Interviewer: The target is proteasome assembly chaperone 3 from Gastropoda: MAASVDDTRSKFPVSTNQVAYEVNGIPSEIVVSQFTDKLFIVVTQYKKIGTVLQINKEVILDEMQQASTVYNIKVLLGKDEPLTHVIAKNLTSEINTNKQIILTVALKDSSPQTVKILKSLIKDCVC

The starting design is this nanobody: EVQLVESGGGVVQPGGSLRLSCVASRISSRHWIMAWYRQTPGNQRDWLATIVIPYPPDYADSVKGRFTVSRDNAKNTVYLQMNSLRPEDTALYYCRDIFGGYWGQGTLVTVSS

Co-folded model of the target and the binder:
């Protein structure tokens, strides 16, 4: 009993935050679970996970010694389309983390206005 | 180190059933998104099914209604129940821990009369 609890600590998230919110009339759910090595984010308007993406942020210096952030986005499950990458980048753009992000996205409404609201809600759940 | 080991493959007649198992060797709770794939010679691995708590499982159209994915976290095991098997289901079957980034070694299923 006691040994199994200690053995499983690394297998559970350090924290989990979630919100259920109506965004432009559409019920939306955001779940953020922080692991020691990963940040797991669910954004859904269908009560399902949808497309699964792996996102790694990398800071690169150019020849002028200016820092920039490059997003390495890989679709692990689902359709890999240009819009998929744009939405994933926008939703995670204000998250300040060195961890790999595992993002799941299932949206009925991917309008810029909705994505902006969801981005803000995600940022609030990460803190 | 995490290992995923598939088992339960074998030879079965058309219309028959098999249950595949995928056992994680060390860590069960880090397998948040688990999936089954299959591969025929000369082709890429095809996604079949995904299971992630608490959401309902999802299936490829080619297996929907015939295959069922389930999990037993106490045994660190994900199952694929395959019913109404057809010759075209003959393949090497893999489980994948999408969240952790691991693949199993595969178990062979042959459907032939």
């Amino acid at each position: 009993m006691a040994a199994s609890v200690d053995d499983t600590r690394s297998k559970f998230p350090v924290s989990t935050n979630q919100v259920a919110y109506e965004v432009n009339g559409i019920p939306s759910e955001i779940v953020v679970s922080q692991f020691t090595d990963k940040l797991f984010i669910v954004v859904t308007q269908y009560k399902k996970i949808g497309t699964v993406l792996q996102i790694n942020k990398e800071v690169i210096l150019d020849e002028m010694q200016q820092a920039s952030t490059v997003y390495n986005i890989k679709v692990l499950l689902g359709k890999d389309e240009p819009l998929t990458h744009v939405i994933a980048k926008n939703l995670t753009s204000e998250i300040n983390t060195n961890k790999q992000i595992i993002l799941t996205v299932a949206l009925k409404d991917s309008s810029p206005q909705t994505v902006k609201i969801l981005k803000s809600l995600i940022k609030d759940c990460v803190c | 180190e995490v290992q995923l080991v598939e088992s339960g493959g074998g030879v079965v007649q058309p219309g028959g059933s098999l249950r595949l198992s995928c056992v994680a060797s060390r860590i069960s709770s880090r397998h948040w998104i688990m999936a089954w794939y299959r591969q025929t010679p000369g082709n890429q691995r095809d996604w079949l099914a995904t299971i992630v708590i608490p959401y309902p499982p999802d299936y490829a159209d080619s297996v929907k209604g015939r295959f069922t994915v389930s999990r037993d976290n106490a045994k660190n095991t994900v199952y694929l129940q395959m019913n109404s098997l057809r010759p075209e289901d003959t393949a090497l079957y893999y489980c994948r821990d999408i969240f952790g980034g691991y693949w199993g070694q595969g178990t062979l299923v042959t459907v032939s009369s």

How does it sit?

Designer: Numbering each chain sequentially, the binder's CDR1 meets target Lys11, Phe12, Phe35 and Asp37. Binder Ile33 and Phe99 share target Phe40, CDR2 lies against target Lys47 to Ile49, and binder Trp47, Thr50 and Ile98 gather around target Leu77. All structures and outcomes here are predictions, untested by experiment.

Interviewer: Would one anticipate weaker binding with S29G and G100T?

Designer: Yes, far weaker binding is predicted. Binder Ser29 hydrogen-bonds to the backbone of target Lys11, while Gly100 grazes target Lys38. The candidate cannot be placed reliably, and neither swap can be singled out.

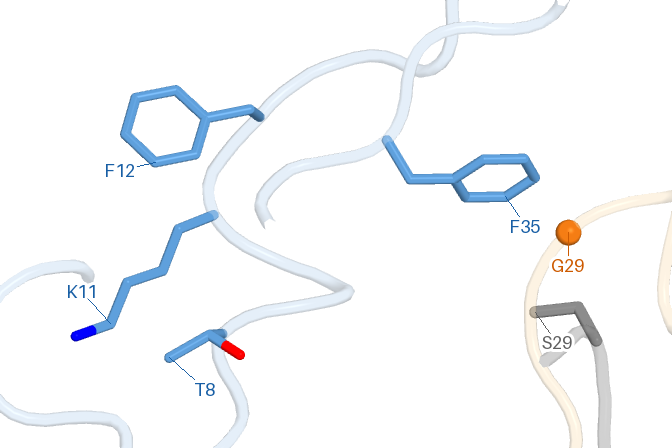
S29G near target Lys11, Phe12 and Phe35, with the old side chain gray, the new one orange and target residues blue. Dashes in these pictures mark polar contacts in a single prediction; the text goes by what most predictions agree on, which may be fewer bonds.

Interviewer: What do S29E and Y55W do to binding?

Designer: They are predicted to weaken it. Binder Glu29 loses serine's hydrogen bond. Trp55 keeps tyrosine's contacts with target Val42, Lys47 and Lys48 but trades Ile49 for Val31. Either larger side chain might fit less well.

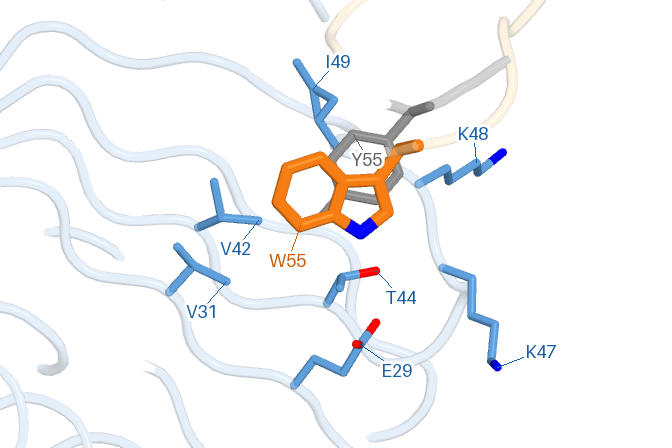
Y55W among target Val31, Val42, Lys47, Lys48 and Ile49.

Interviewer: After Y55H alone, does the binder attach better?

Designer: No, it is expected to attach less well. No dependable pose emerges, but the smaller, more polar histidine may cover target Val42 and Ile49 less effectively than tyrosine.

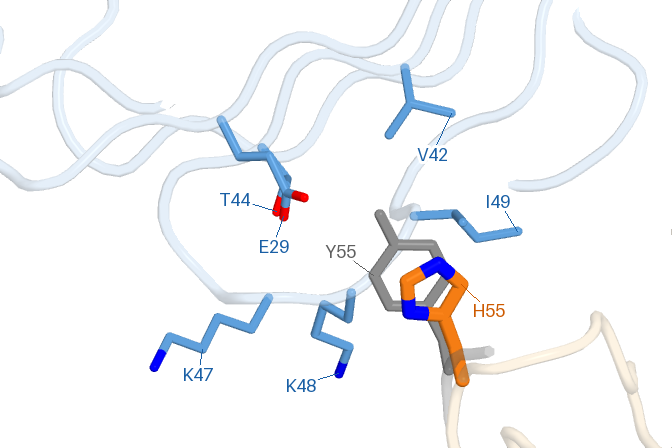
Y55H, overlaid on the earlier pose, beside target Val42, Lys47, Lys48 and Ile49.

Interviewer: True or false: S29Y with F99Y would cost binding.

Designer: True, the predicted loss is large. Binder Phe99 sits among target Phe35, Lys38, Phe40 and Ile102. A hydroxyl may suit that largely nonpolar site poorly, or tyrosine may disrupt binder Ser29's hydrogen bond. The new arrangement is uncertain.

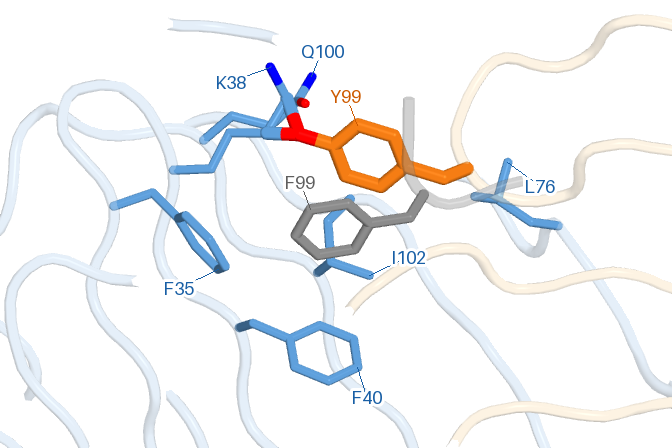
F99Y among target Phe35, Lys38, Phe40 and Ile102.

Interviewer: Should we expect I33P with T50I to bind less well?

Designer: Yes, much weaker binding is anticipated. Binder Ile33 rests on target Phe40, and Thr50 on target Leu77. Proline could distort the backbone, or isoleucine crowd the interface, but there is no trustworthy pose to judge from.

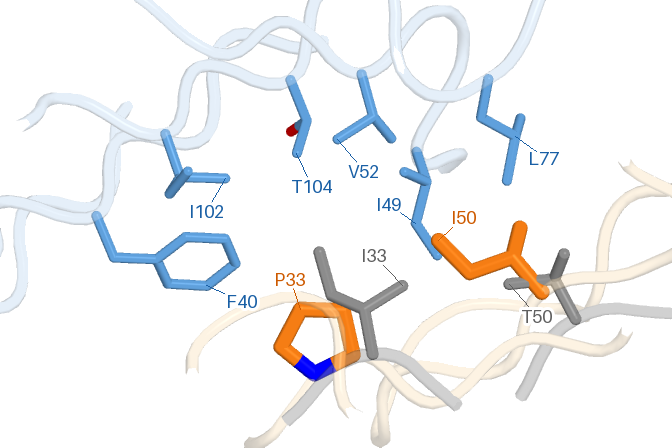
I33P and T50I near target Phe40, Ile49 and Leu77.

Interviewer: What is the effect of I33L with Y55F?

Designer: Predicted binding falls sharply. Leucine changes the branching against target Phe40, while phenylalanine removes the hydroxyl from the ring lying on target Val42. Both look conservative, yet together they leave the binder's placement unresolved.

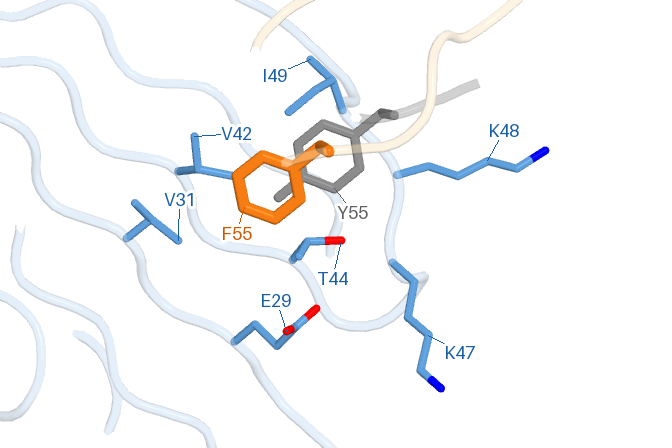
Y55F beside target Glu29, Val42, Lys47 and Ile49.

Interviewer: Does the binder attach better after R26H and D58E?

Designer: Yes, it is predicted to, and this candidate becomes the incumbent. Binder Asp58 has no stable contact, whereas the longer Glu58 reaches target Lys48, plausibly helped by opposite charges. His26 only brushes target Asp7, giving up Arg26's backbone hydrogen bond to target Lys11, and binder Ser29 stops packing there too. Glu58 looks helpful, but its contribution is not isolated.

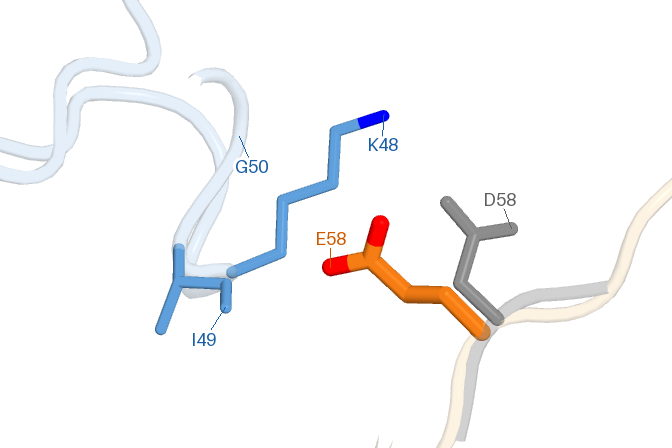
D58E beside target Lys48, Ile49 and Gly50.

Interviewer: True or false: adding R30Q would cost binding.

Designer: False, predicted binding is retained, though the incumbent stays. Binder Arg30 forms a salt bridge with target Asp37 in the starting design but has no lasting contact in the incumbent. Glutamine makes none either.

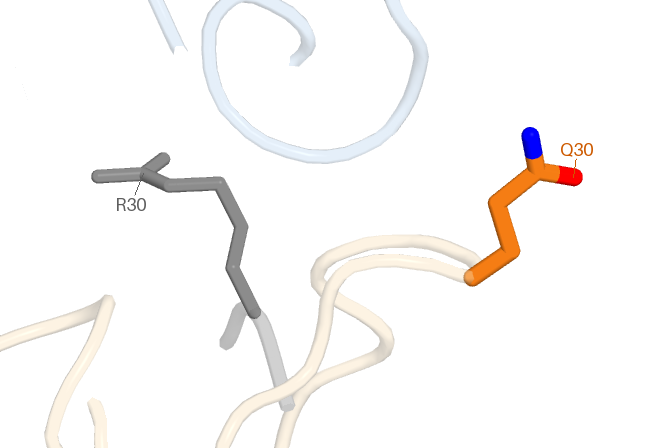
R30Q, with the previous binder overlaid on the new pose and no target residue close enough to draw.

Interviewer: Would one anticipate weaker binding from H26N with F99L?

Designer: Yes, far weaker in the prediction, with no settled pose. Binder His26 hardly meets the target, while Phe99 fills its nonpolar site and makes a backbone hydrogen bond to target Lys38. Losing the phenyl ring seems the likelier cause, although both swaps come together.

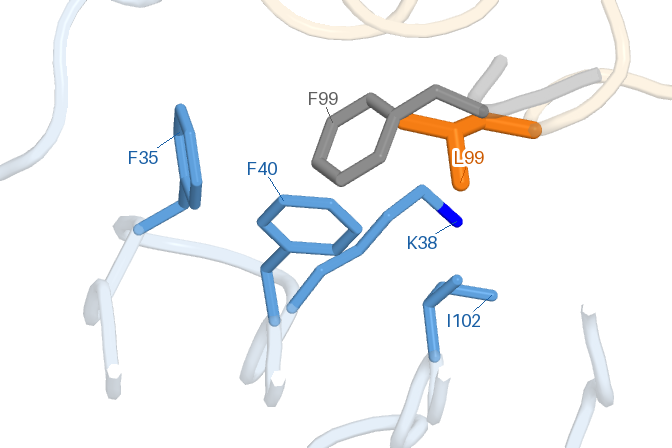
F99L among target Phe35, Lys38, Phe40 and Ile102.

Interviewer: What do S28R and I98F do?

Designer: They greatly weaken modelled binding. Binder Ser28 only skims target Ser10, whereas Ile98 nestles against target Leu76 and Leu77. A rigid ring may fit those leucines poorly, but the new contacts are unclear and arginine could contribute.

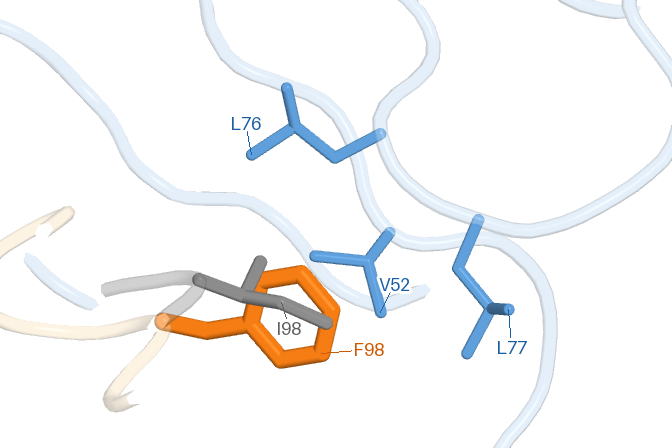
I98F beside target Val52, Leu76 and Leu77.

Interviewer: Does I27Y make the binder attach better?

Designer: No, computed binding is about as before, so the swap is not kept. Binder Ile27 has no consistent partner, and tyrosine merely grazes target Phe12. Binder Phe99 loses its backbone hydrogen bond, without an evident net cost.

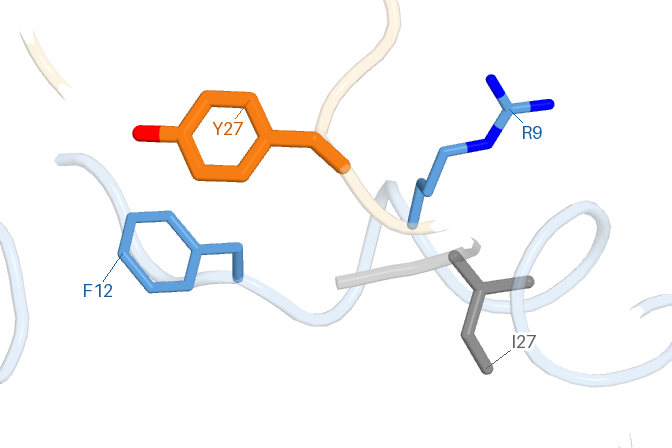
I27Y near target Arg9 and Phe12, with the previous binder overlaid on the new pose.

Interviewer: True or false: V52L with P56E would sacrifice some binding.

Designer: False, predicted binding improves, and both swaps carry forward. Binder Leu52 keeps valine's contact with target Ile49 and also reaches Phe40. Where Pro56 only brushes target Lys47, Glu56 forms a backbone-to-backbone hydrogen bond with it and lies against target Lys48. Replacing proline frees a backbone NH, which may allow that pairing. Binder Glu58 also gains a hydrogen bond to the backbone of target Gly50. Either swap could drive the gain.

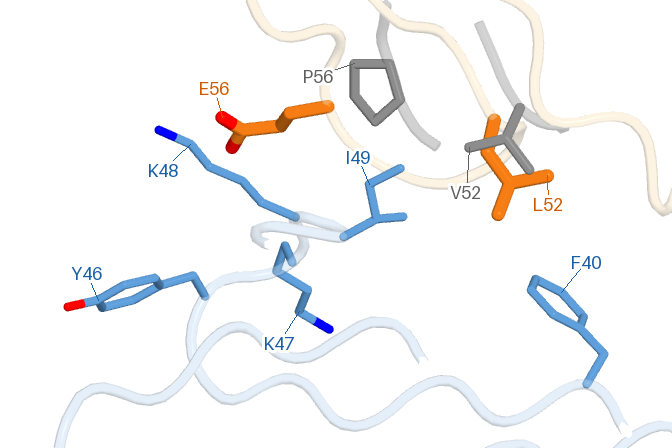
V52L and P56E beside target Phe40, Lys47, Lys48 and Ile49.

Interviewer: Would W32I be expected to bind less well than this incumbent?

Designer: No, better binding is anticipated, and it becomes the incumbent. Binder Trp32 touches target Pro13 and Phe35 in the starting design but by now has no steady partner. Isoleucine settles against target Phe35 and Phe40, suggesting that a compact hydrophobic group fits these rings better. Binder Tyr55 also picks up target Thr44.

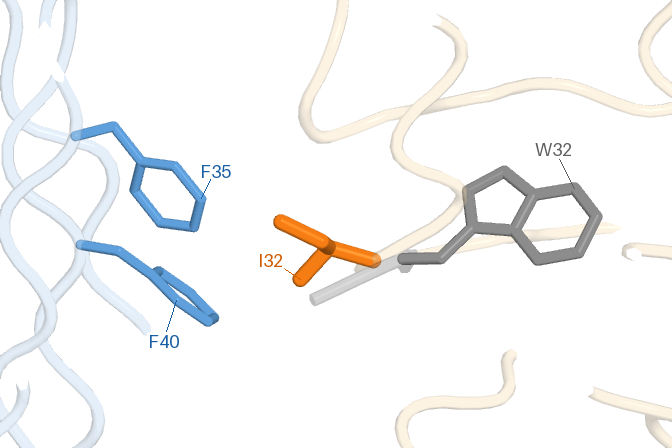
W32I beside target Phe35 and Phe40.

Interviewer: What does I98W do to binding?

Designer: It weakens predicted binding severely. Binder Ile98 fits against target Val52, Leu76 and Leu77, whereas tryptophan only skims Leu76 and Ile102. The binder shifts: its His31 meets target Ser33, and its Arg96 loses a hydrogen bond to the backbone of target Leu76. The indole is probably too bulky.

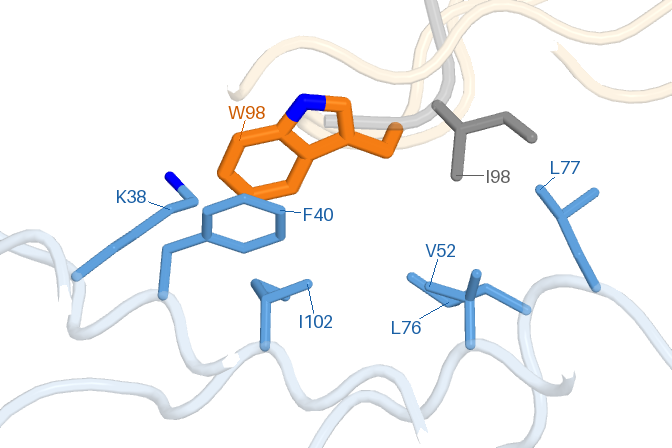
I98W among target Val52, Leu76, Leu77 and Ile102.

Interviewer: After S28H and Y55F, is attachment better?

Designer: No, it is predicted to be similar, and the incumbent stands. Binder position 28 trades packing on target Arg9 for a light touch on Asp7. Phe55 keeps tyrosine's partners except target Lys48, and binder Glu56 adds packing on target Lys47. The hydroxyl seems dispensable here, which casts suspicion on I33L in the earlier pairing, though the surrounding sequence differs.

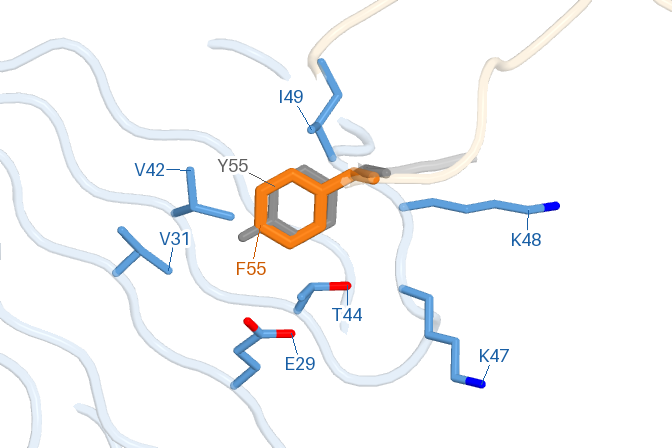
Y55F among target Val42, Thr44, Lys47, Lys48 and Ile49.

Interviewer: True or false: E58F would cost binding.

Designer: True, a loss is predicted. Phenylalanine reaches target Ile49 and Leu77, and binder Tyr55 gains packing and a hydrogen bond with target Glu29. These apparently fail to replace binder Glu58's contact with target Lys48 and its hydrogen bond to Gly50.

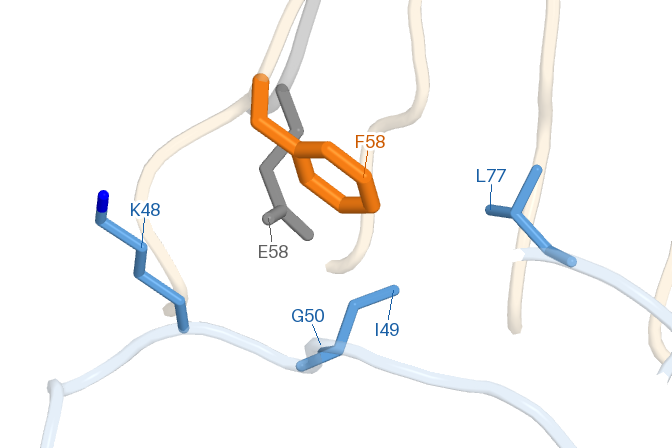
E58F near target Lys48, Ile49, Gly50 and Leu77.

Interviewer: Which design comes out best overall?

Designer: The one carrying R26H, W32I, V52L, P56E and D58E, predicted to bind far better than the start, with a confidently modelled interface: EVQLVESGGGVVQPGGSLRLSCVASHISSRHIIMAWYRQTPGNQRDWLATILIPYEPEYADSVKGRFTVSRDNAKNTVYLQMNSLRPEDTALYYCRDIFGGYWGQGTLVTVSS

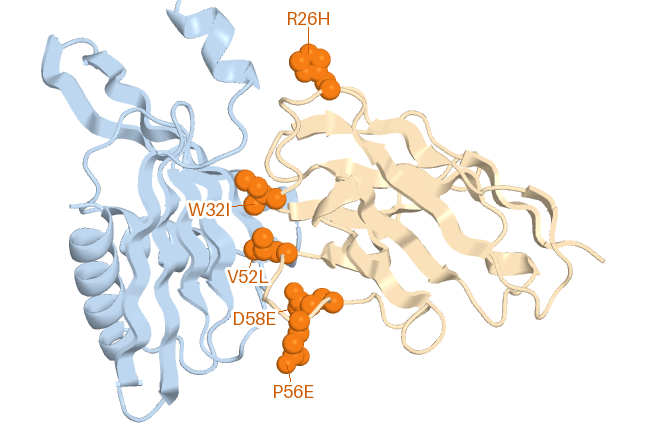
The whole final complex, with the target pale blue, the binder pale orange and side chains differing from the start as orange spheres.

Interviewer: What does this target want from a binder?

Designer: The predictions favor closely fitted hydrophobic side chains: binder Ile32, Ile33, Leu52 and Phe99 around target Phe40, and Ile98 joining Trp47 and Thr50 at target Leu77. Binder position 55 suits tyrosine, or apparently phenylalanine, against target Val42 and Ile49.

They also favor polar partners alongside. Binder Glu56 and Glu58 meet target Lys48 and hydrogen-bond to the nearby backbone, Arg96 bonds to target Leu76's backbone, and Arg30 again pairs with target Asp37 in the final design.

They argue against tryptophan at binder position 98, histidine at 55 and phenylalanine at 58. Swaps at binder positions 29, 33 and 99 also look risky, though that evidence comes only from paired changes.